User: The target is the Fe-S cluster assembly iron-binding protein IscA from Nocardioides: MLALTDNATEIVNKLTEEVPGISALRIATEPDGESLSVSPAEAAAPDDVVLEQDGATIYVDQPASEFLSDKILDGGVDEEGNIQFALGQQA
The starting antibody Fv is: VH: EVQLVESGGGLVQPGGSLRLSCAASGFSFDLFIMSWVRQAPGKGLEWVASISRGGTPTDYADSVKGRFTISADTSKNTAYLQMNSLRAEDTAVYYCARFLKLFGMLYLWGQGTLVTVSS VL: DIQMTQSPSSLSASVGDRVTITCRASQDFSTPVAWYQQKPGKAPKLLIYSNTTLFSGVPSRFSGSGSGTDFTLTISSLQPEDFATYYCQQYYGGTVTFGQGTKVEIK

In silico complex, binder last:
């Protein structure tokens, strides 16, 4: 199952606290079937996998959930103050 | 409830200075970009400046570079726009807004403060 | 040099009409486009972001489409409260750029 770093959970929690209508981030497979997207979400889609960690909620579509099963989501804020996400491998 | 409130607008003569404030409530100032966007009477929207997490300016529009300075006081959750060497073309309503680069959007706007630069 | 050109600059339409507003970027910046509604005397409101995603509370009659250099905002059935000016916006290279606006008037 996808895991989050402490940085990523803090960022998700701040987003859901500040931005109206966002309760979670959603990770989904792009139409090309080869890449992933991150978008805000109010609710899970019917078949989404729900991940909850330290108050942060992530919804993941079925194809993405299989790809992400051994991954860790990290987050950070760059020098310009912009939010960035990256994937790594779980140990 | 998350809110942005601008203040500091008014009437000023050409060559003068004015300092605008944008007070933020209901969220931490230090995670998201604060931007100033202006609108001259009867005209469209023009981005002016942005400031990053921790108070570092990210950029300025060419039209204001060297004359305007954006800054922040994170202890007060407030961003500032110091406007020097004001010109008649700087007359506008000035909005502050929160920019979320991840989704490319200005999702929260204040109500604006009017700056009039007139002889 | 980012430029966003909206078309038309203004239009008049009847309640119930389908309205289409286009926005063309000067080049393919491969960054998301957002759309805003502004009513006279009010601050802009976010309608659509990431080209196609409706912001919270926005009626489903609004939709966005497009990619590359050409983007479209559609109002499927114009309502009296949709009288406003609409702006597209893109972010690239540290700057935020708006289209010049499209004024929608309702008879």
């Amino acid at each position: 199952m996808l895991a989050l770093t402490d940085n990523a959970t803090e960022i998700v929690n701040k987003l859901t606290e500040e931005v109206p209508g966002i309760s979670a981030l959603r990770i989904a497979t792009e139409p090309d079937g080869e890449s992933l997207s991150v978008s805000p979400a109010e609710a899970a889609a019917p078949d989404d996998v729900v991940l909850e960690q330290d108050g942060a909620t992530i919804y993941v579509d079925q194809p993405a959930s299989e790809f992400l099963s051994d991954k860790i989501l990290d987050g950070g804020v760059d020098e310009e103050g912009n939010i960035q996400f990256a994937l790594g491998q779980q140990a | 409830e998350v809110q942005l409130v601008e203040s500091g607008g008014g009437l000023v003569q050409p060559g003068g200075s004015l300092r605008l404030s944008c007070a933020a409530s209901g969220f931490s100032f230090d995670l998201f970009i604060m931007s100033w966007v202006r609108q001259a009477p009867g005209k469209g929207l023009e981005w002016v400046a942005s400031i990053s997490r921790g108070g570092t300016p990210t950029d300025y529009a060419d039209s204001v570079k060297g004359r305007f300075t954006i800054s922040a006081d994170t202890s007060k959750n407030t961003a500032y726009l110091q406007m020097n060497s004001l010109r008649a073309e700087d007359t506008a309503v000035y909005y502050c807004a929160r920019f979320l680069k991840l989704f490319g959007m200005l999702y929260l706007w204040g109500q604006g403060t009017l700056v009039t630069v007139s002889s | 040099d980012i430029q966003m050109t909206q078309s038309p600059s203004s239009l008049s339409a009847s309640v119930g009409d389908r309205v289409t507003i286009t926005c063309r970027a000067s080049q393919d910046f491969s960054t998301p486009v957002a759309w805003y509604q502004q009513k006279p005397g009010k601050a802009p409101k976010l309608l659509i972001y990431s080209n196609t995603t409706l912001f919270s509370g926005v009626p489903s009659r609004f939709s966005g489409s497009g990619s590359g250099t050409d983007f479209t905002l559609t109002i499927s059935s114009l309502q009296p409260e949709d009288f406003a000016t609409y702006y597209c916006q893109q972010y690239y290279g540290g700057t935020v750029t708006f289209g010049q606006g499209t004024k929608v008037e309702i008879k």
Where is the site?

Expert: On the target, it spans a helix (E10 to E18), the following loop (V19 to I22), strand residues L25 and V38 to P40, and a strand-loop-strand segment (V77 to F85). Numbering is sequential along each chain. All structures and binding verdicts here come from computed interfaces, not measurements.

User: In CDR-H1, VH S28 grazes target E18, and VH F32 rests on target L15, E18 and I83. Does VH S28D+F32Q strengthen binding?

Expert: No, predicted binding gets weaker, with no reliable pose. Glutamine may cover the hydrophobic patch poorly, or aspartate may repel target E18.

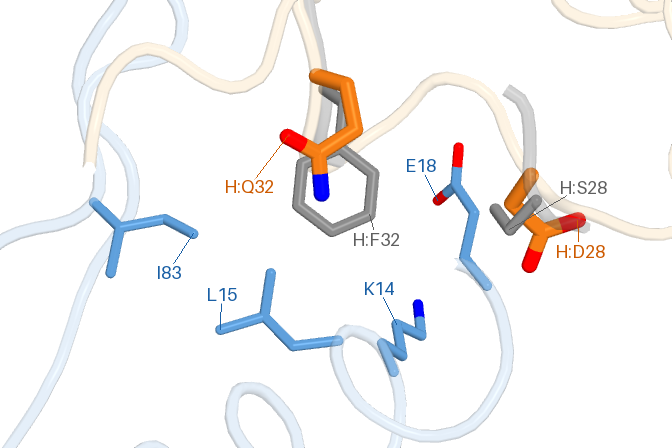
VH S28D+F32Q near target K14, L15, E18 and I83, with old side chains gray, new ones orange and target residues blue. Dashes in these pictures mark polar contacts in a single prediction; the text goes by what most predictions agree on, which may be fewer bonds.

User: What verdict would you give VH G26R+F32Y? VH G26 has no steady contact, unlike VH F32.

Expert: Unfavourable; predicted binding goes down, and the pose is uncertain. Perhaps polar groups suit VH 32 poorly, though the arginine could be responsible.

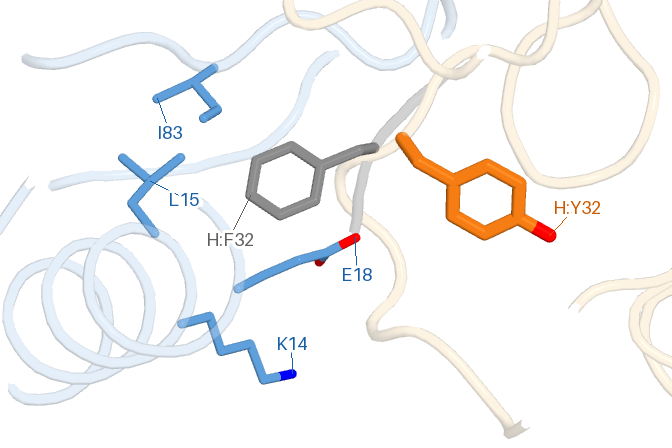
VH F32Y near target K14, L15, E18 and I83.

User: In CDR-H3, VH L100 touches target L15, while VH Y107 hydrogen-bonds to target E18 and touches V19. Estimate the effect of VH L100V+Y107F.

Expert: It likely impairs binding, and no dependable pose emerges. The swaps shorten a hydrophobic side chain and remove a hydroxyl, but their effects cannot be separated here.

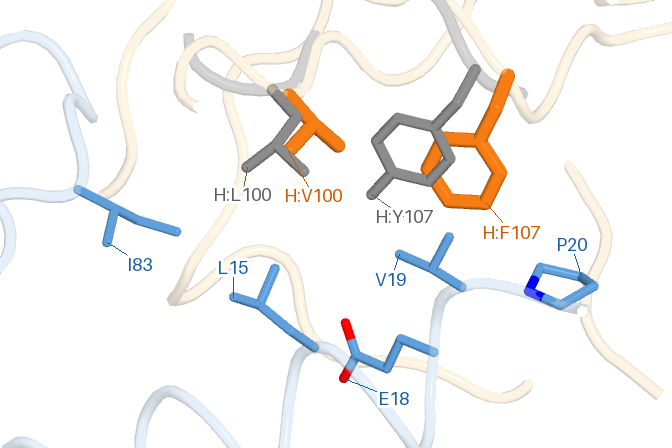
VH L100V+Y107F near target L15, E18 and V19.

User: VH F103 lies against target S39 and P40, and VH Y107 against E18 and V19. Does VH F103N+Y107D strengthen binding?

Expert: No, modelled binding weakens, leaving the pose unsettled. Losing both rings probably costs packing, and aspartate may repel target E18.

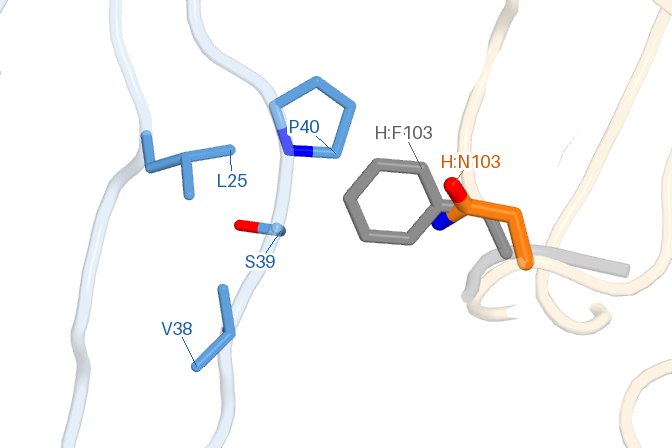
VH F103N, laid onto the earlier design's pose, near target L25, V38, S39 and P40.

User: VH I33 brushes target E80 to N82, and VL F55 in CDR-L2 brushes target V19 and P20. Your verdict on VH I33V+VL F55Y?

Expert: Neutral; predicted binding is flat, so the starting design remains the current lead. Both contacts stay marginal, which may explain the tolerance. VH K101 trades its salt bridge with target E80 for a backbone hydrogen bond.

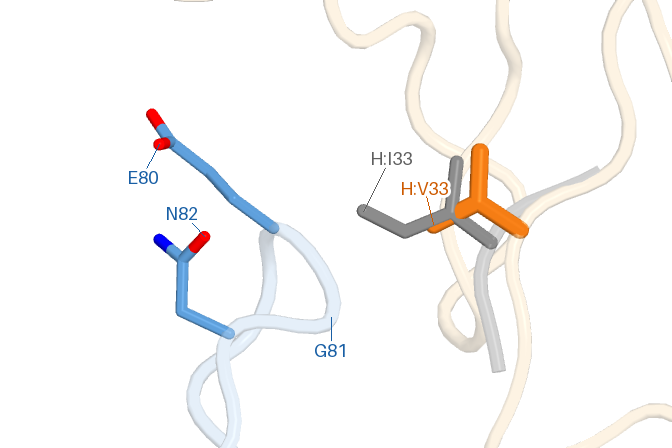
VH I33V near target E80, G81 and N82.

User: VH L31 touches target K14, while VH L106 has no steady contact. Estimate the effect of VH L31I+L106F.

Expert: It likely improves binding, and becomes the current lead. VH I31 also reaches target V77, and VH F106 stays off the target. VH D30 gains a salt bridge with target K14, despite nearing the like-charged E10. That may outweigh losing the VH K101 salt bridge and VH F32's contact with target I83.

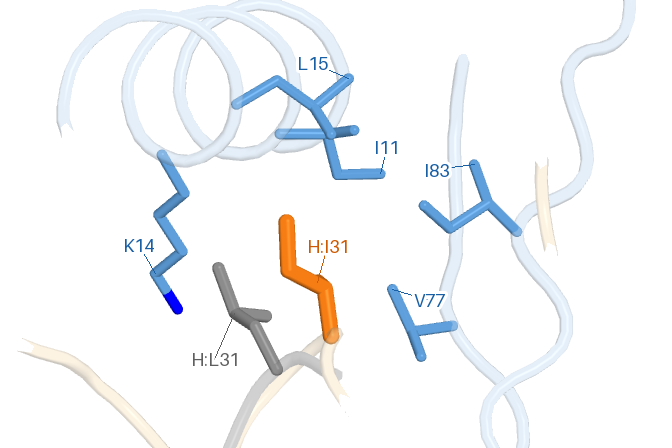
VH L31I near target K14, L15 and V77.

User: In CDR-H2, VH S52 touches target E80 and hydrogen-bonds to the E79 backbone. VH Y107 still bonds to target E18. Does VH S52A+Y107F strengthen binding?

Expert: Yes, predicted binding strengthens, and both swaps carry forward. VH A52 keeps target E80 and VH F107 keeps V19. Neither hydrogen bond seems essential, though the contacts don't explain the gain. This shifts suspicion for the earlier VH L100V+Y107F result toward L100V.

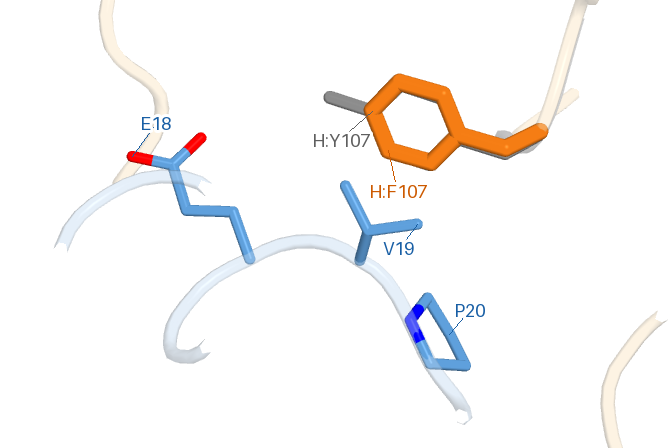
VH Y107F near target E18, V19 and P20.

User: Neither VH P57 nor VL G94, in CDR-L3, steadily touches the target. Your verdict on VH P57S+VL G94N?

Expert: Favourable; computed binding goes up, making this the current lead. VH S57 meets target E80, VL N94 grazes it, and VH T56 gains a hydrogen bond to the target E79 backbone. Removing proline may let CDR-H2 settle against this loop.

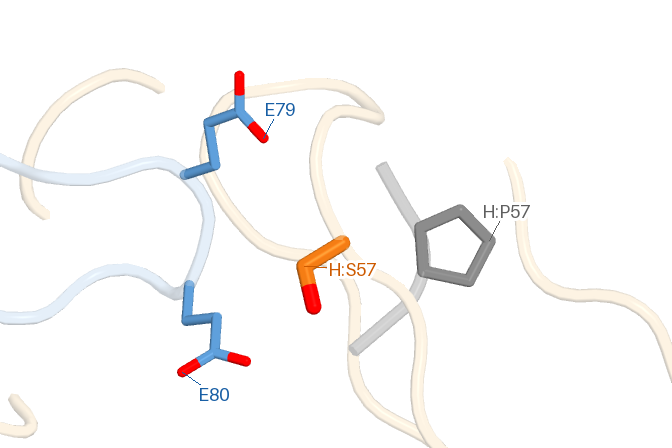
VH P57S near target E79 and E80.

User: VH I31 touches target K14, L15 and V77, and VL T53 skims target P40. Estimate the effect of VH I31L+VL T53I.

Expert: It likely maintains binding, so the current lead stands. VH L31 exchanges target V77 for I11 and I83, while VL I53 settles onto target P40. Either hydrophobic isomer seems acceptable at VH 31.

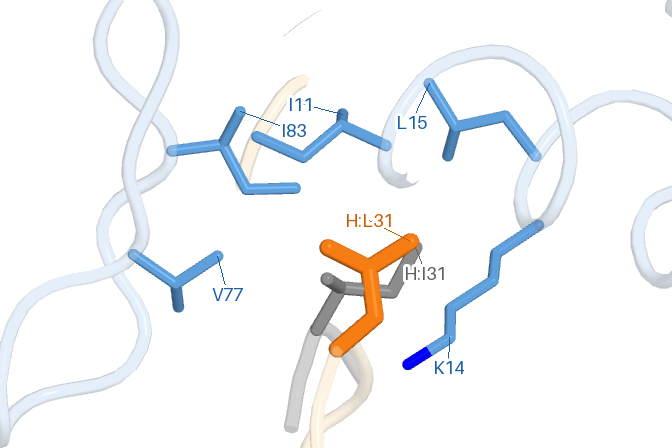
VH I31L near target I11, K14, L15, V77 and I83.

User: VH R53 touches target V77 and E79 and bonds to the V77 backbone. VL S56 touches target P20. Does VH R53Q+VL S56T strengthen binding?

Expert: No, predicted binding stays about the same. VH Q53 bonds to the target V77 and D78 backbone, and VL T56 adds target G21. Contacts lost by VH T56 and S57 may cancel these gains.

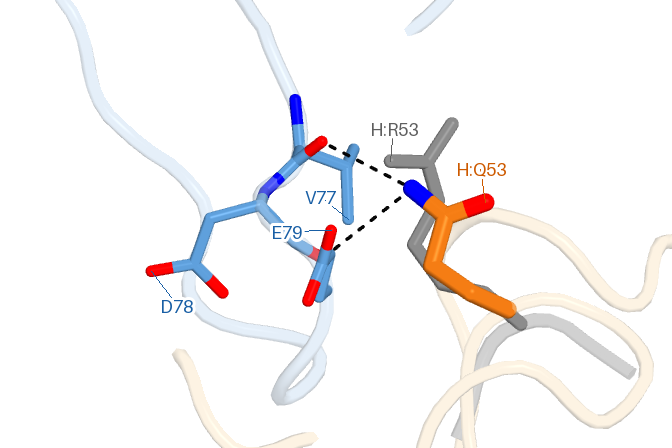
VH R53Q near target V77, D78 and E79.

User: VH D30 pairs with target K14, VH I33 brushes target E80 and G81, and VH F107 touches target V19. Your verdict on VH D30S+I33V+F107L?

Expert: Unfavourable; predicted binding drops sharply. VH S30 offers target K14 only a hydrogen bond. VH L107 keeps target V19, but VH F32 loses it, and CDR-H2 loses contacts too. Since VH I33V appears tolerated earlier, the lost charge or ring is the likelier cause.

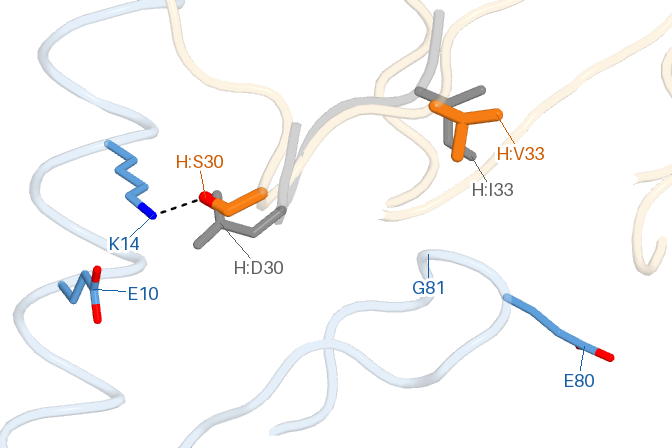
VH D30S+I33V near target E10, K14, E80 and G81.

User: VH S28 grazes target K14 and E18, framework VL Y49 touches target P40, and VL F55 touches target P20. Estimate the effect of VH S28G+VL Y49F+VL F55G.

Expert: It likely maintains binding. VL F49 keeps target P40, VL G55 loses P20, and VH V2 picks up E18. The hydroxyl and ring removed from VL appear dispensable.

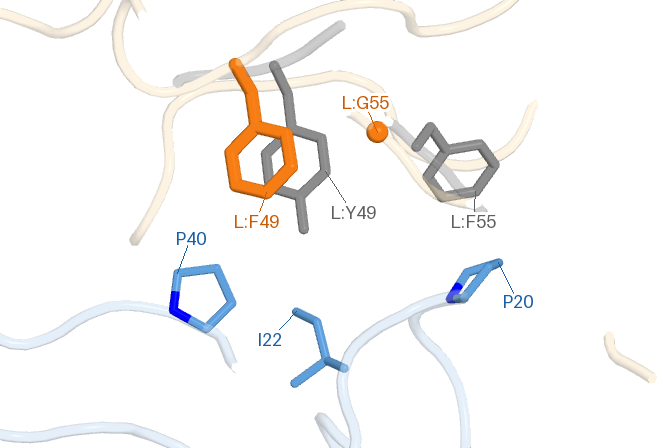
VL Y49F+F55G near target P20, I22 and P40.

User: VH F103 nestles against target I22, L25, S39 and P40, and VH F107 against V19. Does VH F103I+F107L strengthen binding?

Expert: No, modelled binding gets much weaker. VH I103 loses steady contact, suggesting this patch needs a ring's reach. VH L107 keeps target V19, but VH F32 again slips off it, so both swaps may contribute.

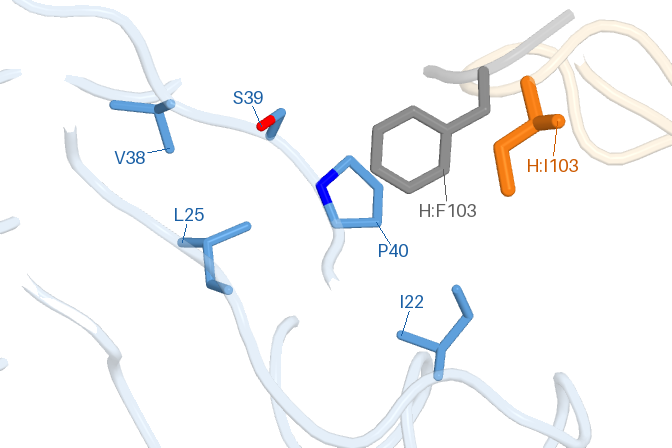
VH F103I near target I22, L25, V38, S39 and P40.

User: VH T56 bonds to the target E79 backbone, VH G104 has no steady contact, and VL T53 skims target P40. Your verdict on VH T56S+VH G104P+VL T53V?

Expert: Favourable; predicted binding rises, and this mutant becomes the current lead. VH S56 keeps the bond and VL V53 packs against target P40. VH R53 and K101 gain target G81, and VH L102 gains F85. VH P104 stays off the target but may stiffen CDR-H3; no swap earns sole credit.

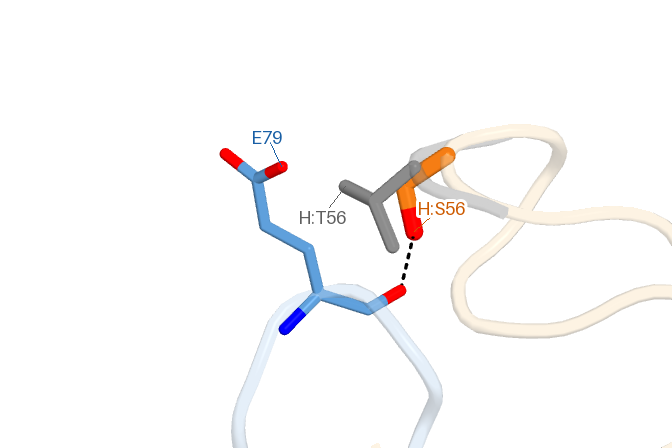
VH T56S beside target E79.

User: VH A52 touches target E80, and VL F55 touches target P20. Estimate the effect of VH A52I+VL F55Y.

Expert: It likely impairs binding severely. Both contacts persist, but VH R53, S56 and K101 lose packing against target E79 or G81. With VL F55Y apparently tolerated earlier, the bulkier isoleucine probably wedges that loop away.

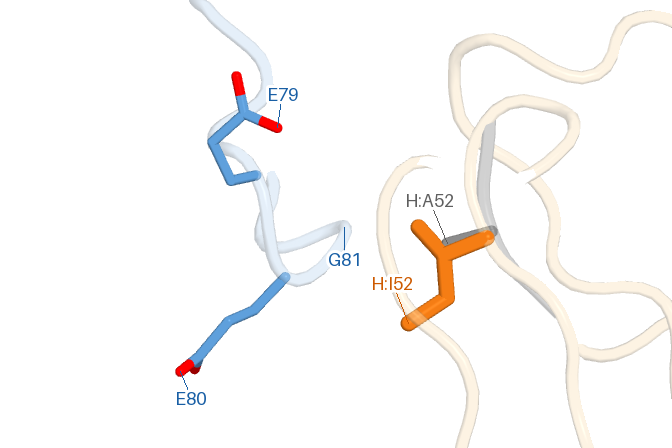
VH A52I near target E79, E80 and G81.

User: VH S56 bonds to the target E79 backbone, and VH L100 touches target L15. Does VH S56R+L100G strengthen binding?

Expert: No, predicted binding gets far weaker. VH R56 only grazes target E79 despite its opposite charge, VH G100 loses target L15, and VH A52 loses E80. Both the missing hydrogen bond and the lost packing plausibly matter.

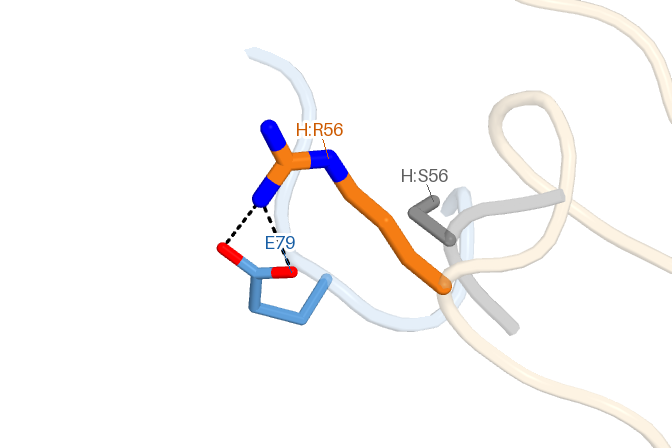
VH S56R beside target E79.

User: VH A52 touches target E80, and VH R98 forms a salt bridge with target E18. Your verdict on VH A52K+R98Y?

Expert: Unfavourable; computed binding falls steeply, with no trustworthy pose. Lysine may crowd the target loop, and tyrosine cannot replace the salt bridge.

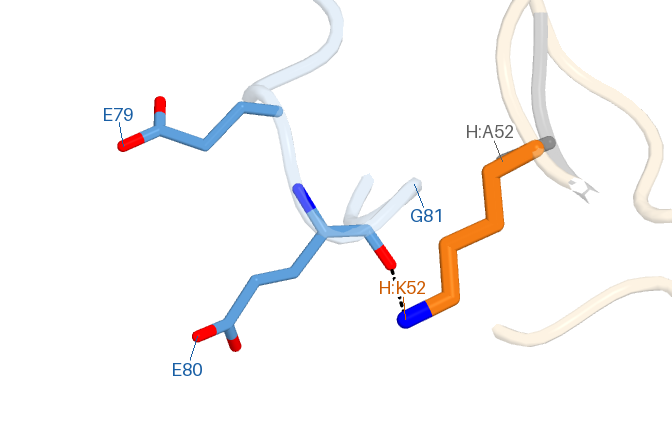
VH A52K near target E79, E80 and G81.

User: Which design is best overall?

Expert: The current lead, with a confidently modelled interface and far better predicted binding than the start. It carries VH L31I+S52A+T56S+P57S+G104P+L106F+Y107F and VL T53V+G94N: VH: EVQLVESGGGLVQPGGSLRLSCAASGFSFDIFIMSWVRQAPGKGLEWVASIARGGSSTDYADSVKGRFTISADTSKNTAYLQMNSLRAEDTAVYYCARFLKLFPMFFLWGQGTLVTVSS VL: DIQMTQSPSSLSASVGDRVTITCRASQDFSTPVAWYQQKPGKAPKLLIYSNTVLFSGVPSRFSGSGSGTDFTLTISSLQPEDFATYYCQQYYGNTVTFGQGTKVEIK

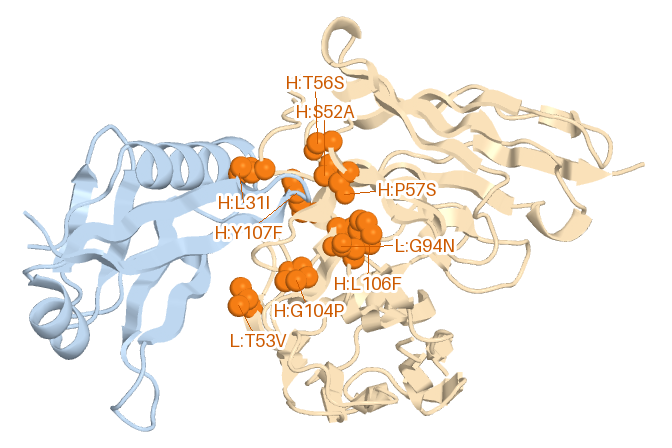
The final complex, with the target pale blue, the binder pale orange and changed side chains as orange spheres.

User: What does this target want from a binder?

Expert: The predictions favour hydrophobic cover around target L15 and V19, from VH I31 or L31, F32, L100 and F107. They favour a ring at VH 103 against target I22, L25 and V38 to P40, with VH L102 on target I83 and F85. Opposite charges meet the helix: VH D30 for target K14 and VH R98 for target E18.

The target's acidic loop seems best served by small residues at VH 52, 56 and 57, with backbone hydrogen bonds from VH 53, 56 and 101. The VL contacts are more forgiving.

Although the swaps come in combinations, the predictions discourage bulk at VH 52 or 56, polar replacements at VH 32, shrinking VH 100, and removing the rings at VH 103 and 107 or the charges at VH 30 and 98.